The target was nickel superoxide dismutase: MFNLIAFLKPRTAHAHCDIPCGIYDPVVAKIAAQTVQKMVLRMQSLEAPQPGAPSPERQTYANTFARYITVKEEHAEKCKEELRILWADYAWPNTDANEIAAKFNAALKLAGQCKQTVSMENAEALVAACDDIASAFWATKSVEYSDPNAAARYGA

The starting design was a 94-residue minibinder: QHIDFAALTIKQFRVVAETFLRVVREAIKGAKGGTKELLEMTARSLENLLDFDDDVSADEFRDMQQNLKRLVKAFDRQYGAGLEQYLIEVLKHH

Backbone model:
């Protein structure tokens, strides 16, 4: 007689992801990618003060820019981290490993490019690459992928 | 090895920010597209940050030190350029 309860015991998590959590959703990476996209919009919309503007206005501009770029950097890295976890820890049953690797490599490259640029083209491509991975992920579960609330989440 | 931005004097702050601005301006010369746009925005931010009088309040200067720290850290994350290490060497000779 085997102990069914022993199979249901939760695993101990480490400070880093040595043990897979067992629950995966690509939307986590996509939300981070949409945050990168939102920061690109905010940075491109930020108007520099004119030369000779009072110091508080100039300092507010500099501080706002630094906060936007920091959020963009952090969420580009979070997007990469979530993609790496999904790629490494999910089993990807009944998939071509080369096709899956190509999708993840493309998304990771775009996230890196978003760190190095202010480019709405790159940010939109990163979001689209996350959608491509999400479609492949849900197909492994026989689910047709959609994200009907994506535009409302982005809020532009 | 890291700069203690909160310990920078106004003179040291200007040395760091002006040196960083020179690095960014050189990088702009060879840059294209979204990289150039990011570098131009960084240069503009540094120009505005540097446009202050030496009688700035302690509270305002603390915010400026934090802002400079954010910009230096972001640049190194973006490009892996060793900017902070270079700025440490420049400060040794100020």
């Amino acid at each position: 007689m085997f102990n069914l309860i022993a199979f249901l015991k939760p695993r101990t998590a480490h400070a880093h992801c040595d043990i897979p959590c067992g629950i995966y959703d690509p939307v986590v990476a996509k939300i981070a990618a949409q945050t990168v996209q939102k920061m690109v919009l905010r940075m491109q919309s930020l108007e520099a003060p004119q030369p000779g503007a009072p110091s508080p206005e100039r300092q507010t501009y500099a501080n706002t820019f630094a906060r936007y770029i920091t959020v963009k950097e952090e969420h580009a890295e979070k997007c990469k981290e979530e993609l790496r976890i999904l790629w490494a820890d999910y089993a990807w049953p009944n998939t071509d490993a080369n096709e899956i690797a190509a999708k993840f490599n493309a998304a990771l490259k775009l996230a890196g490019q978003c760190k190095q640029t202010v480019s709405m083209e790159n940010a939109e491509a990163l979001v689209a690459a996350c959608d491509d991975i999400a479609s492949a992920f849900w197909a492994t579960k026989s689910v047709e992928y959609s994200d009907p609330n994506a535009a409302a989440r982005y809020g532009a | 090895q890291h700069i203690d931005f909160a310990a920078l004097t106004i003179k040291q702050f200007r040395v760091v920010a002006e040196t960083f601005l020179r690095v960014v301006r050189e990088a702009i010369k060879g840059a294209k597209g979204g990289t150039k746009e990011l570098l131009e925005m960084t240069a503009r931010s540094l120009e505005n940050l540097l446009d202050f009088d030496d009688d700035v309040s302690a509270d305002e200067f603390r915010d400026m030190q934090q802002n400079l720290k954010r910009l230096v850290k972001a640049f190194d994350r973006q490009y892996g350029a060793g900017l902070e290490q270079y700025l440490i060497e420049v400060l040794k000779h100020h």

The site ran along a helical stretch of the target from Ser55 to Glu73, with nonpolar side chains such as Phe65 and Ile69 among polar ones, and took in Met43, Gln44, Ala48, Pro49 and Gln116 to Val118. The binder met it mainly with helices 2 and 3. All structures and changes in binding described here were computed, and none was measured.

With L38I installed, the binder was predicted to be far inferior. Leu38, in helix 2, had nestled against the target's Ile69, Gln116, Thr117 and Val118. Isoleucine reached target Met43 but let go of Gln116, and a backbone hydrogen bond from binder Leu49 to target Gln59 disappeared. Since the two side chains are isomers, the likely problem was shape: isoleucine branches right next to the backbone. The starting design remained the parent sequence.

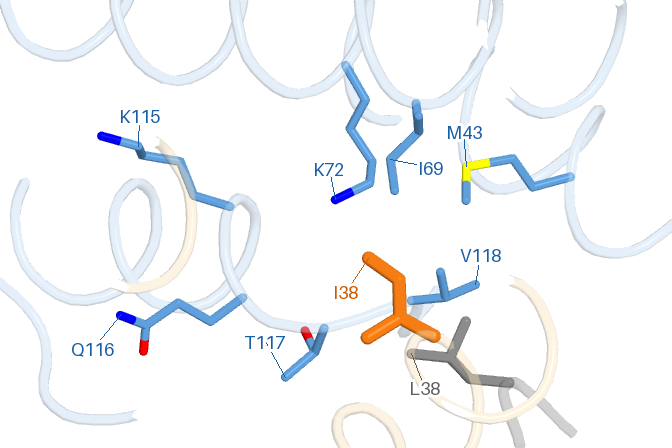
L38I, with the old side chain in gray, the new one in orange and target residues, including Met43, Ile69 and Gln116, in blue. Throughout, dashed lines are the polar contacts of just the one model drawn; the text counts only contacts that most of the models share.

Next came N67H, in helix 3, and the predicted call was much reduced binding. The binder's Asn67 had touched target Ala62 and Asn63 and hydrogen bonded to the Ala62 backbone. Histidine bonded to Asn63 instead and lost Ala62 altogether, which suggested that the ring could not sit where the smaller amide had. The substitution was dropped.

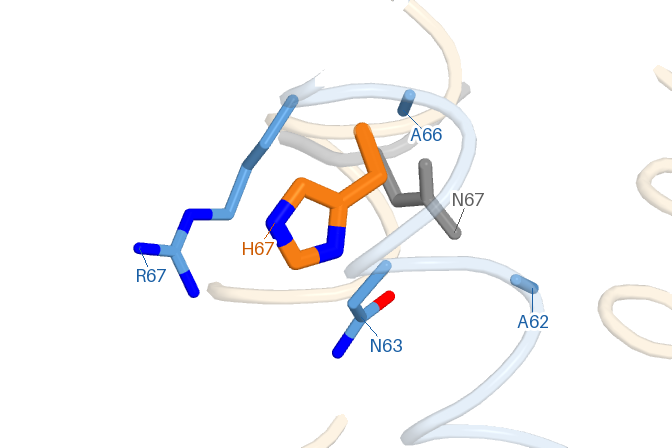
N67H beside target Ala62, Asn63, Ala66 and Arg67.

The binder was changed by R77K, and what followed was no net effect on modelled binding. Arg77, in helix 3, had only grazed target Glu73 and Lys115, and lysine grazed just Glu73, while binder Thr42 picked up target Phe65. Exchanging positive side chains at so loose a contact apparently mattered little, and arginine stayed.

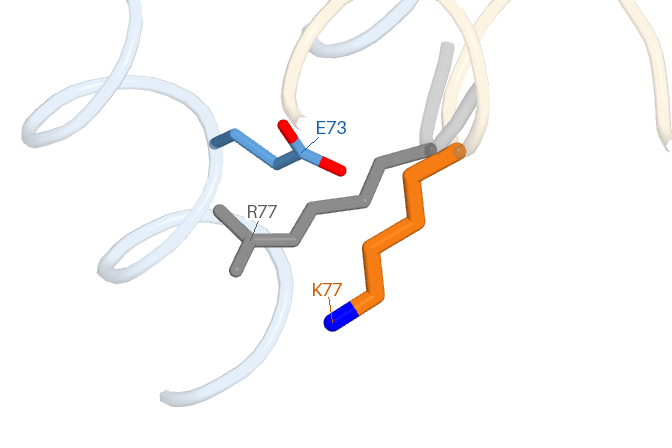
R77K beside target Glu73.

With S45A in place, the binder came out superior in the prediction. Serine and alanine both rested on target Phe65 from helix 2, so the partner was unchanged. Alanine favors a helix more than serine does and puts no hydroxyl against the nonpolar ring, and either property could have helped. This mutant became the parent sequence.

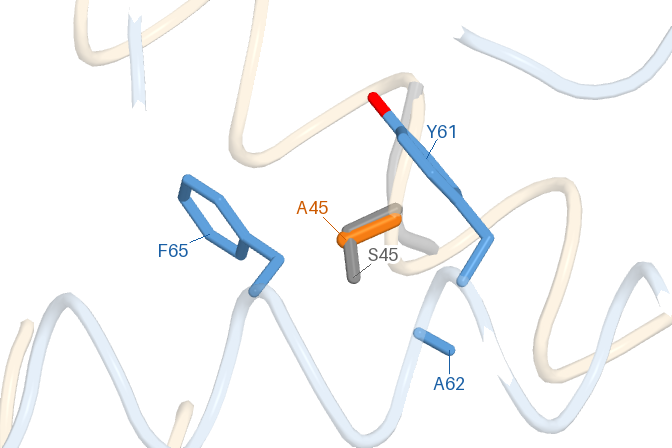
S45A with target Tyr61, Ala62 and Phe65.

For A74E, the computed verdict was a large loss of binding. Ala74, in helix 3, had lain against target Ile69. Glutamate kept that contact but brought its negative charge up against target Glu73, making repulsion a plausible cause. Hydrogen bonds from binder Thr35 and Leu49 to target Gln116 and Gln59, respectively, were also lost. Alanine was retained.

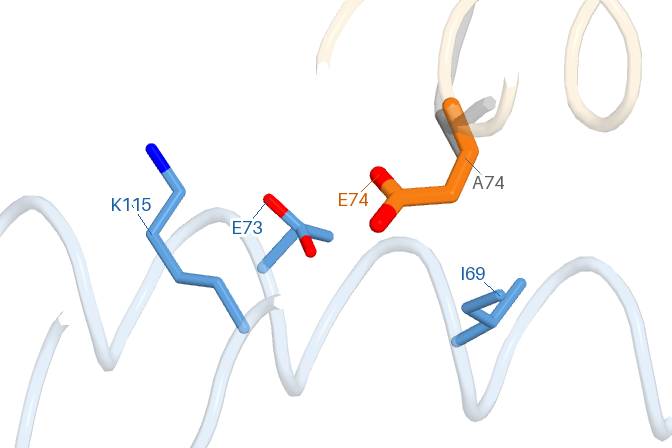
A74E with target Ile69, Glu73 and Lys115.

Changing the binder by M64V impaired predicted binding. Both residues touched target Gln59 from helix 3, but the mutant lost those same Thr35 and Leu49 hydrogen bonds, although binder Gln78 gained one to the backbone of target Lys115. The short, branched valine may have covered Gln59 less well than flexible methionine, or suited the helix less. It was not carried forward.

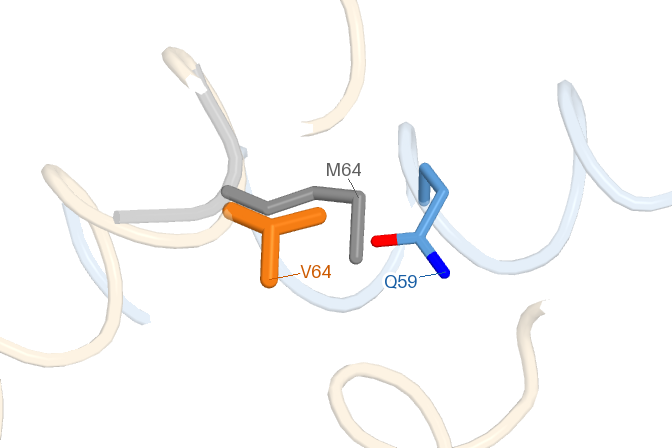
M64V next to target Gln59.

With L38I installed on the parent sequence that now carried Ala45, the modelled binder was again far inferior. Isoleucine once more traded target Gln116 for Met43. This time binder Thr35 lost its bond to the Gln116 backbone, and binder Arg70 came away from target Arg67. Seeing the same trade in both backgrounds strengthened the case for shape, and leucine stayed.

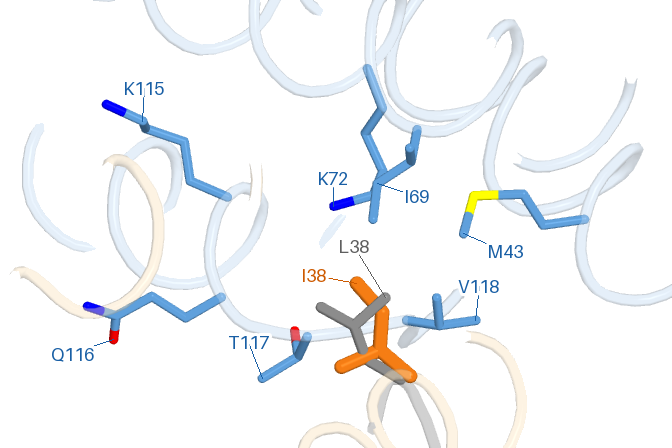
L38I among target Met43, Ile69, Gln116, Thr117 and Val118.

The next mutant was A45I, and the prediction was sharply reduced binding. Where alanine had touched only target Phe65, isoleucine also reached Tyr61 and Ala62. However, its helix 2 neighbors Arg44 and Asn48 lost their contacts with target Ala48 and Pro49, and the binder's Thr35 hydrogen bond went too. The extra bulk probably wedged the helix out of position, a reminder that one residue can gain contacts at the expense of the rest. Ala45 was kept.

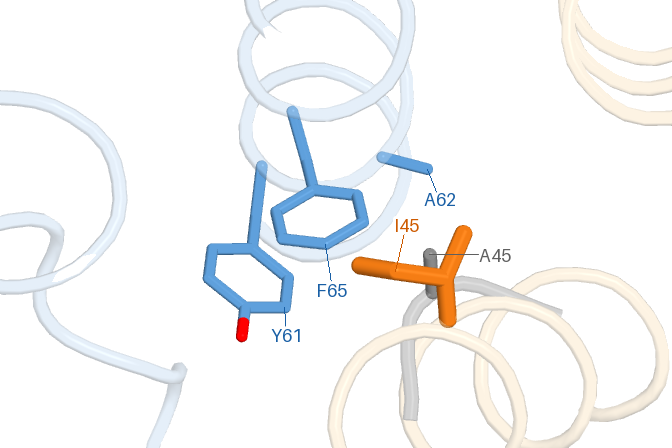
A45I facing target Tyr61, Ala62 and Phe65.

The binder was altered by R44M, with essentially no consequence for computed binding. Methionine lay against target Ala48 and Tyr61 just as arginine had. This helix 2 position seemed to use the nonpolar stem of its side chain more than the charged tip. The parent sequence was unchanged.

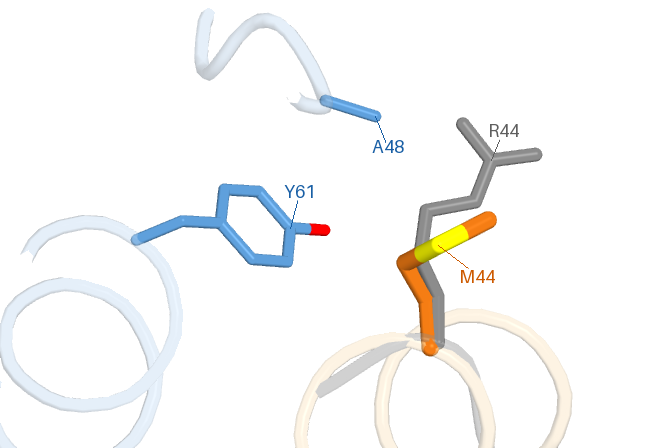
R44M alongside target Ala48 and Tyr61.

Carrying V16A, the design was predicted to be a better binder. The position lay in helix 1, and neither valine nor alanine made lasting contact with the target, so the contacts did not explain the gain. An indirect effect on the binder's fold was possible, given alanine's preference for helices. V16A joined S45A in the parent sequence.

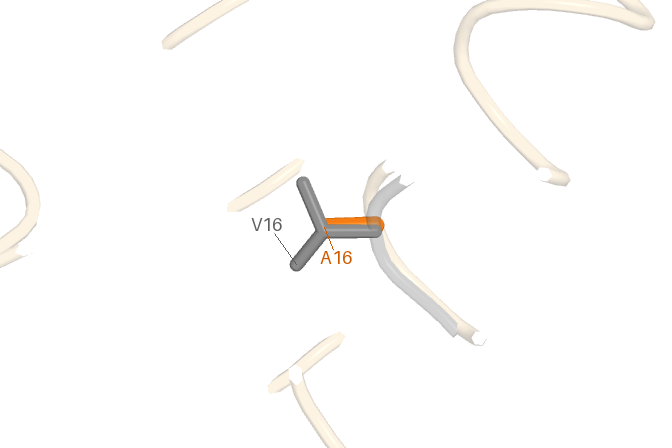
V16A, with no target residue near enough to be drawn.

Then came L38W, for which the predicted call was far weaker binding. The mutant could not be placed on the target with confidence, leaving no reliable new contacts to compare. Tryptophan may have been too large for the space leucine filled between target Ile69 and Gln116 to Val118, but that remained a guess. The substitution was discarded.

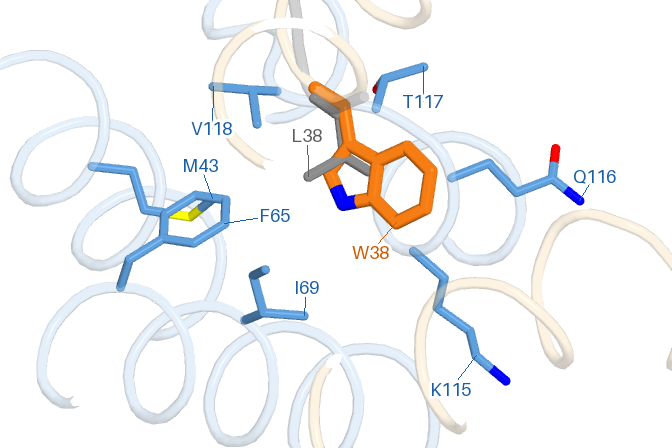
L38W with target residues including Met43, Phe65, Ile69 and Val118.

The binder was changed by Y79F, and an enhancement of modelled binding followed. Tyr79, in helix 3, had leaned on target Gln116 and hydrogen bonded to its backbone. Phenylalanine kept the packing without the bond, and binder Asn67 gained contact with target Ala66. A hydroxyl has to shed water to enter an interface, and this one perhaps never repaid that cost. Y79F was added to the parent sequence.

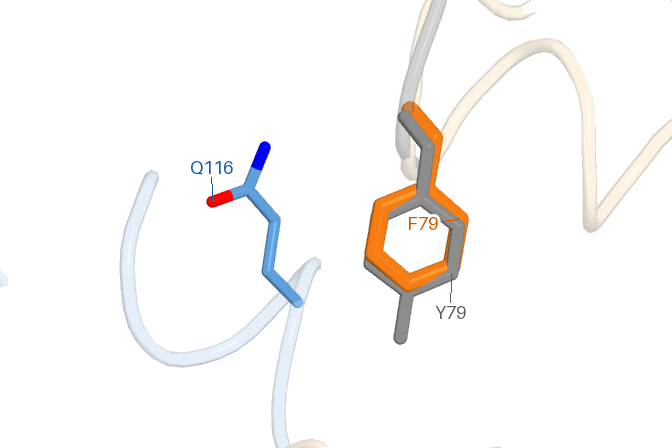
Y79F next to target Gln116.

With L38Y installed, the binder was expected to be much poorer. Tyrosine touched the same target residues as leucine, but along helix 2, Thr35 and Asn48 lost hydrogen bonds to target Gln116 and Arg58, and Met41 parted from target Gln44. A new salt bridge between binder Arg77 and target Glu73 did not make up the difference. The ring seemingly fitted only by disturbing its neighbors, and Leu38 remained.

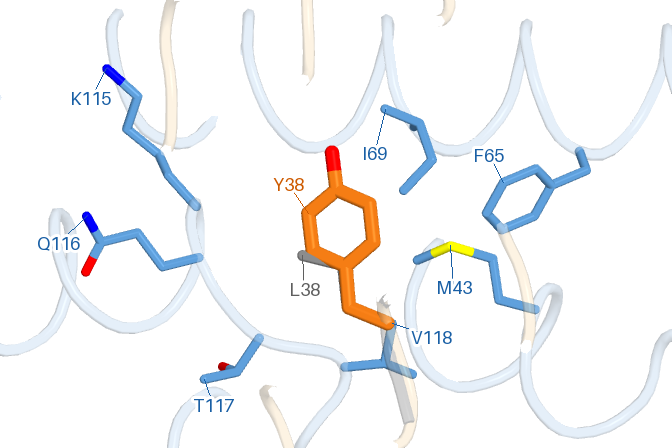
L38Y among target residues including Ile69, Gln116, Thr117 and Val118.

L38W was looked at again, now alongside Phe79, and the computed result was greatly reduced binding. This time tryptophan could be placed, and it met the same target residues as leucine. As with tyrosine, the binder's Arg77 salt bridge appeared while its Thr35 bond and the contact of its Met41 with target Gln44 vanished. Binder Asn67 also lost a hydrogen bond to target Asn63. Crowding was again the likely reading, and the parent sequence stood.

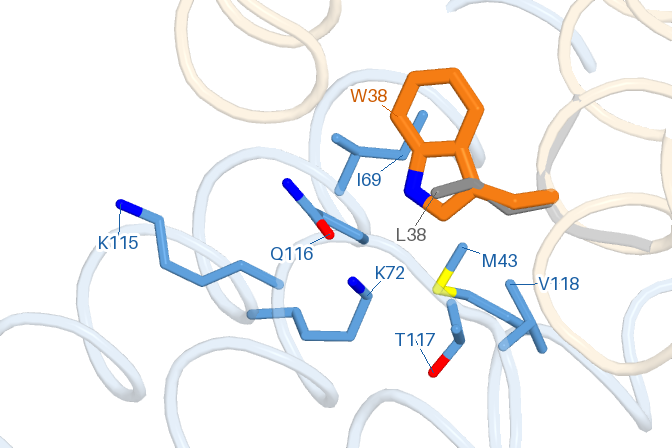
L38W with target Met43, Ile69, Lys72 and Lys115 to Val118.

Changing the binder by R44I left predicted binding about where it was. In this parent sequence Arg44 rested only on target Tyr61, and isoleucine did likewise. Together with the methionine mutant, this suggested that a nonpolar surface against the ring was enough. Arginine was retained.

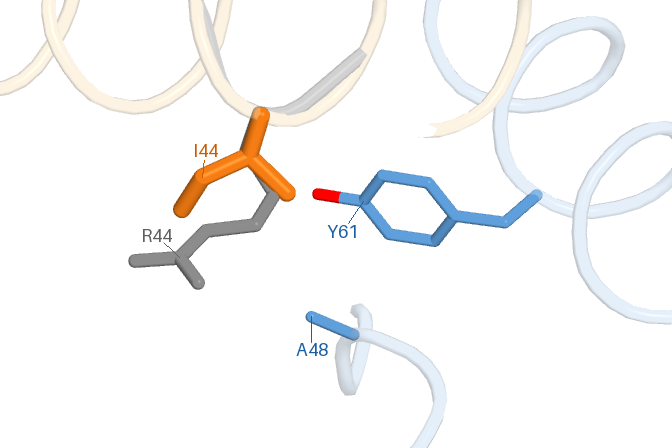
R44I beside target Ala48 and Tyr61.

The best design overall was V16A+S45A+Y79F, which had a confidently modelled interface and was predicted to bind far better than the start: QHIDFAALTIKQFRVAAETFLRVVREAIKGAKGGTKELLEMTARALENLLDFDDDVSADEFRDMQQNLKRLVKAFDRQFGAGLEQYLIEVLKHH

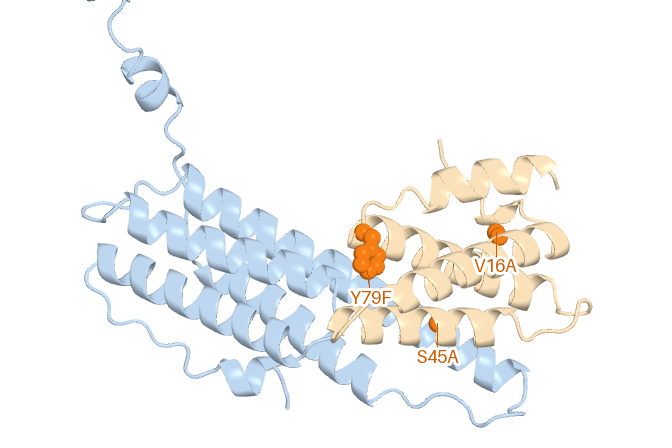
The whole final complex, with the target in pale blue, the binder in pale orange and side chains that differ from the start as orange spheres.

For this target, the predictions favored a closely fitted nonpolar core on binder helices 2 and 3. Position 38 did best with leucine against target Ile69 and Gln116 to Val118, and positions 45 and 74 with alanine against target Phe65 and Ile69. Methionine was preferred to valine at binder position 64, asparagine to histidine at 67, phenylalanine to tyrosine at 79 and, away from the interface, alanine to valine at 16. Binder positions 44 and 77 tolerated the substitutions tried.

The binder's Met41 and Leu71 also covered target Phe65, while its Gly34, Thr35, Asn48 and Gln78 supplied hydrogen bonds and its Asp51 formed a salt bridge with target Arg58, though none of these was varied. The things to avoid in the binder, according to the predictions, were isoleucine or a large aromatic at 38, branched bulk at 45, and a negative charge at 74 beside the target's Glu73.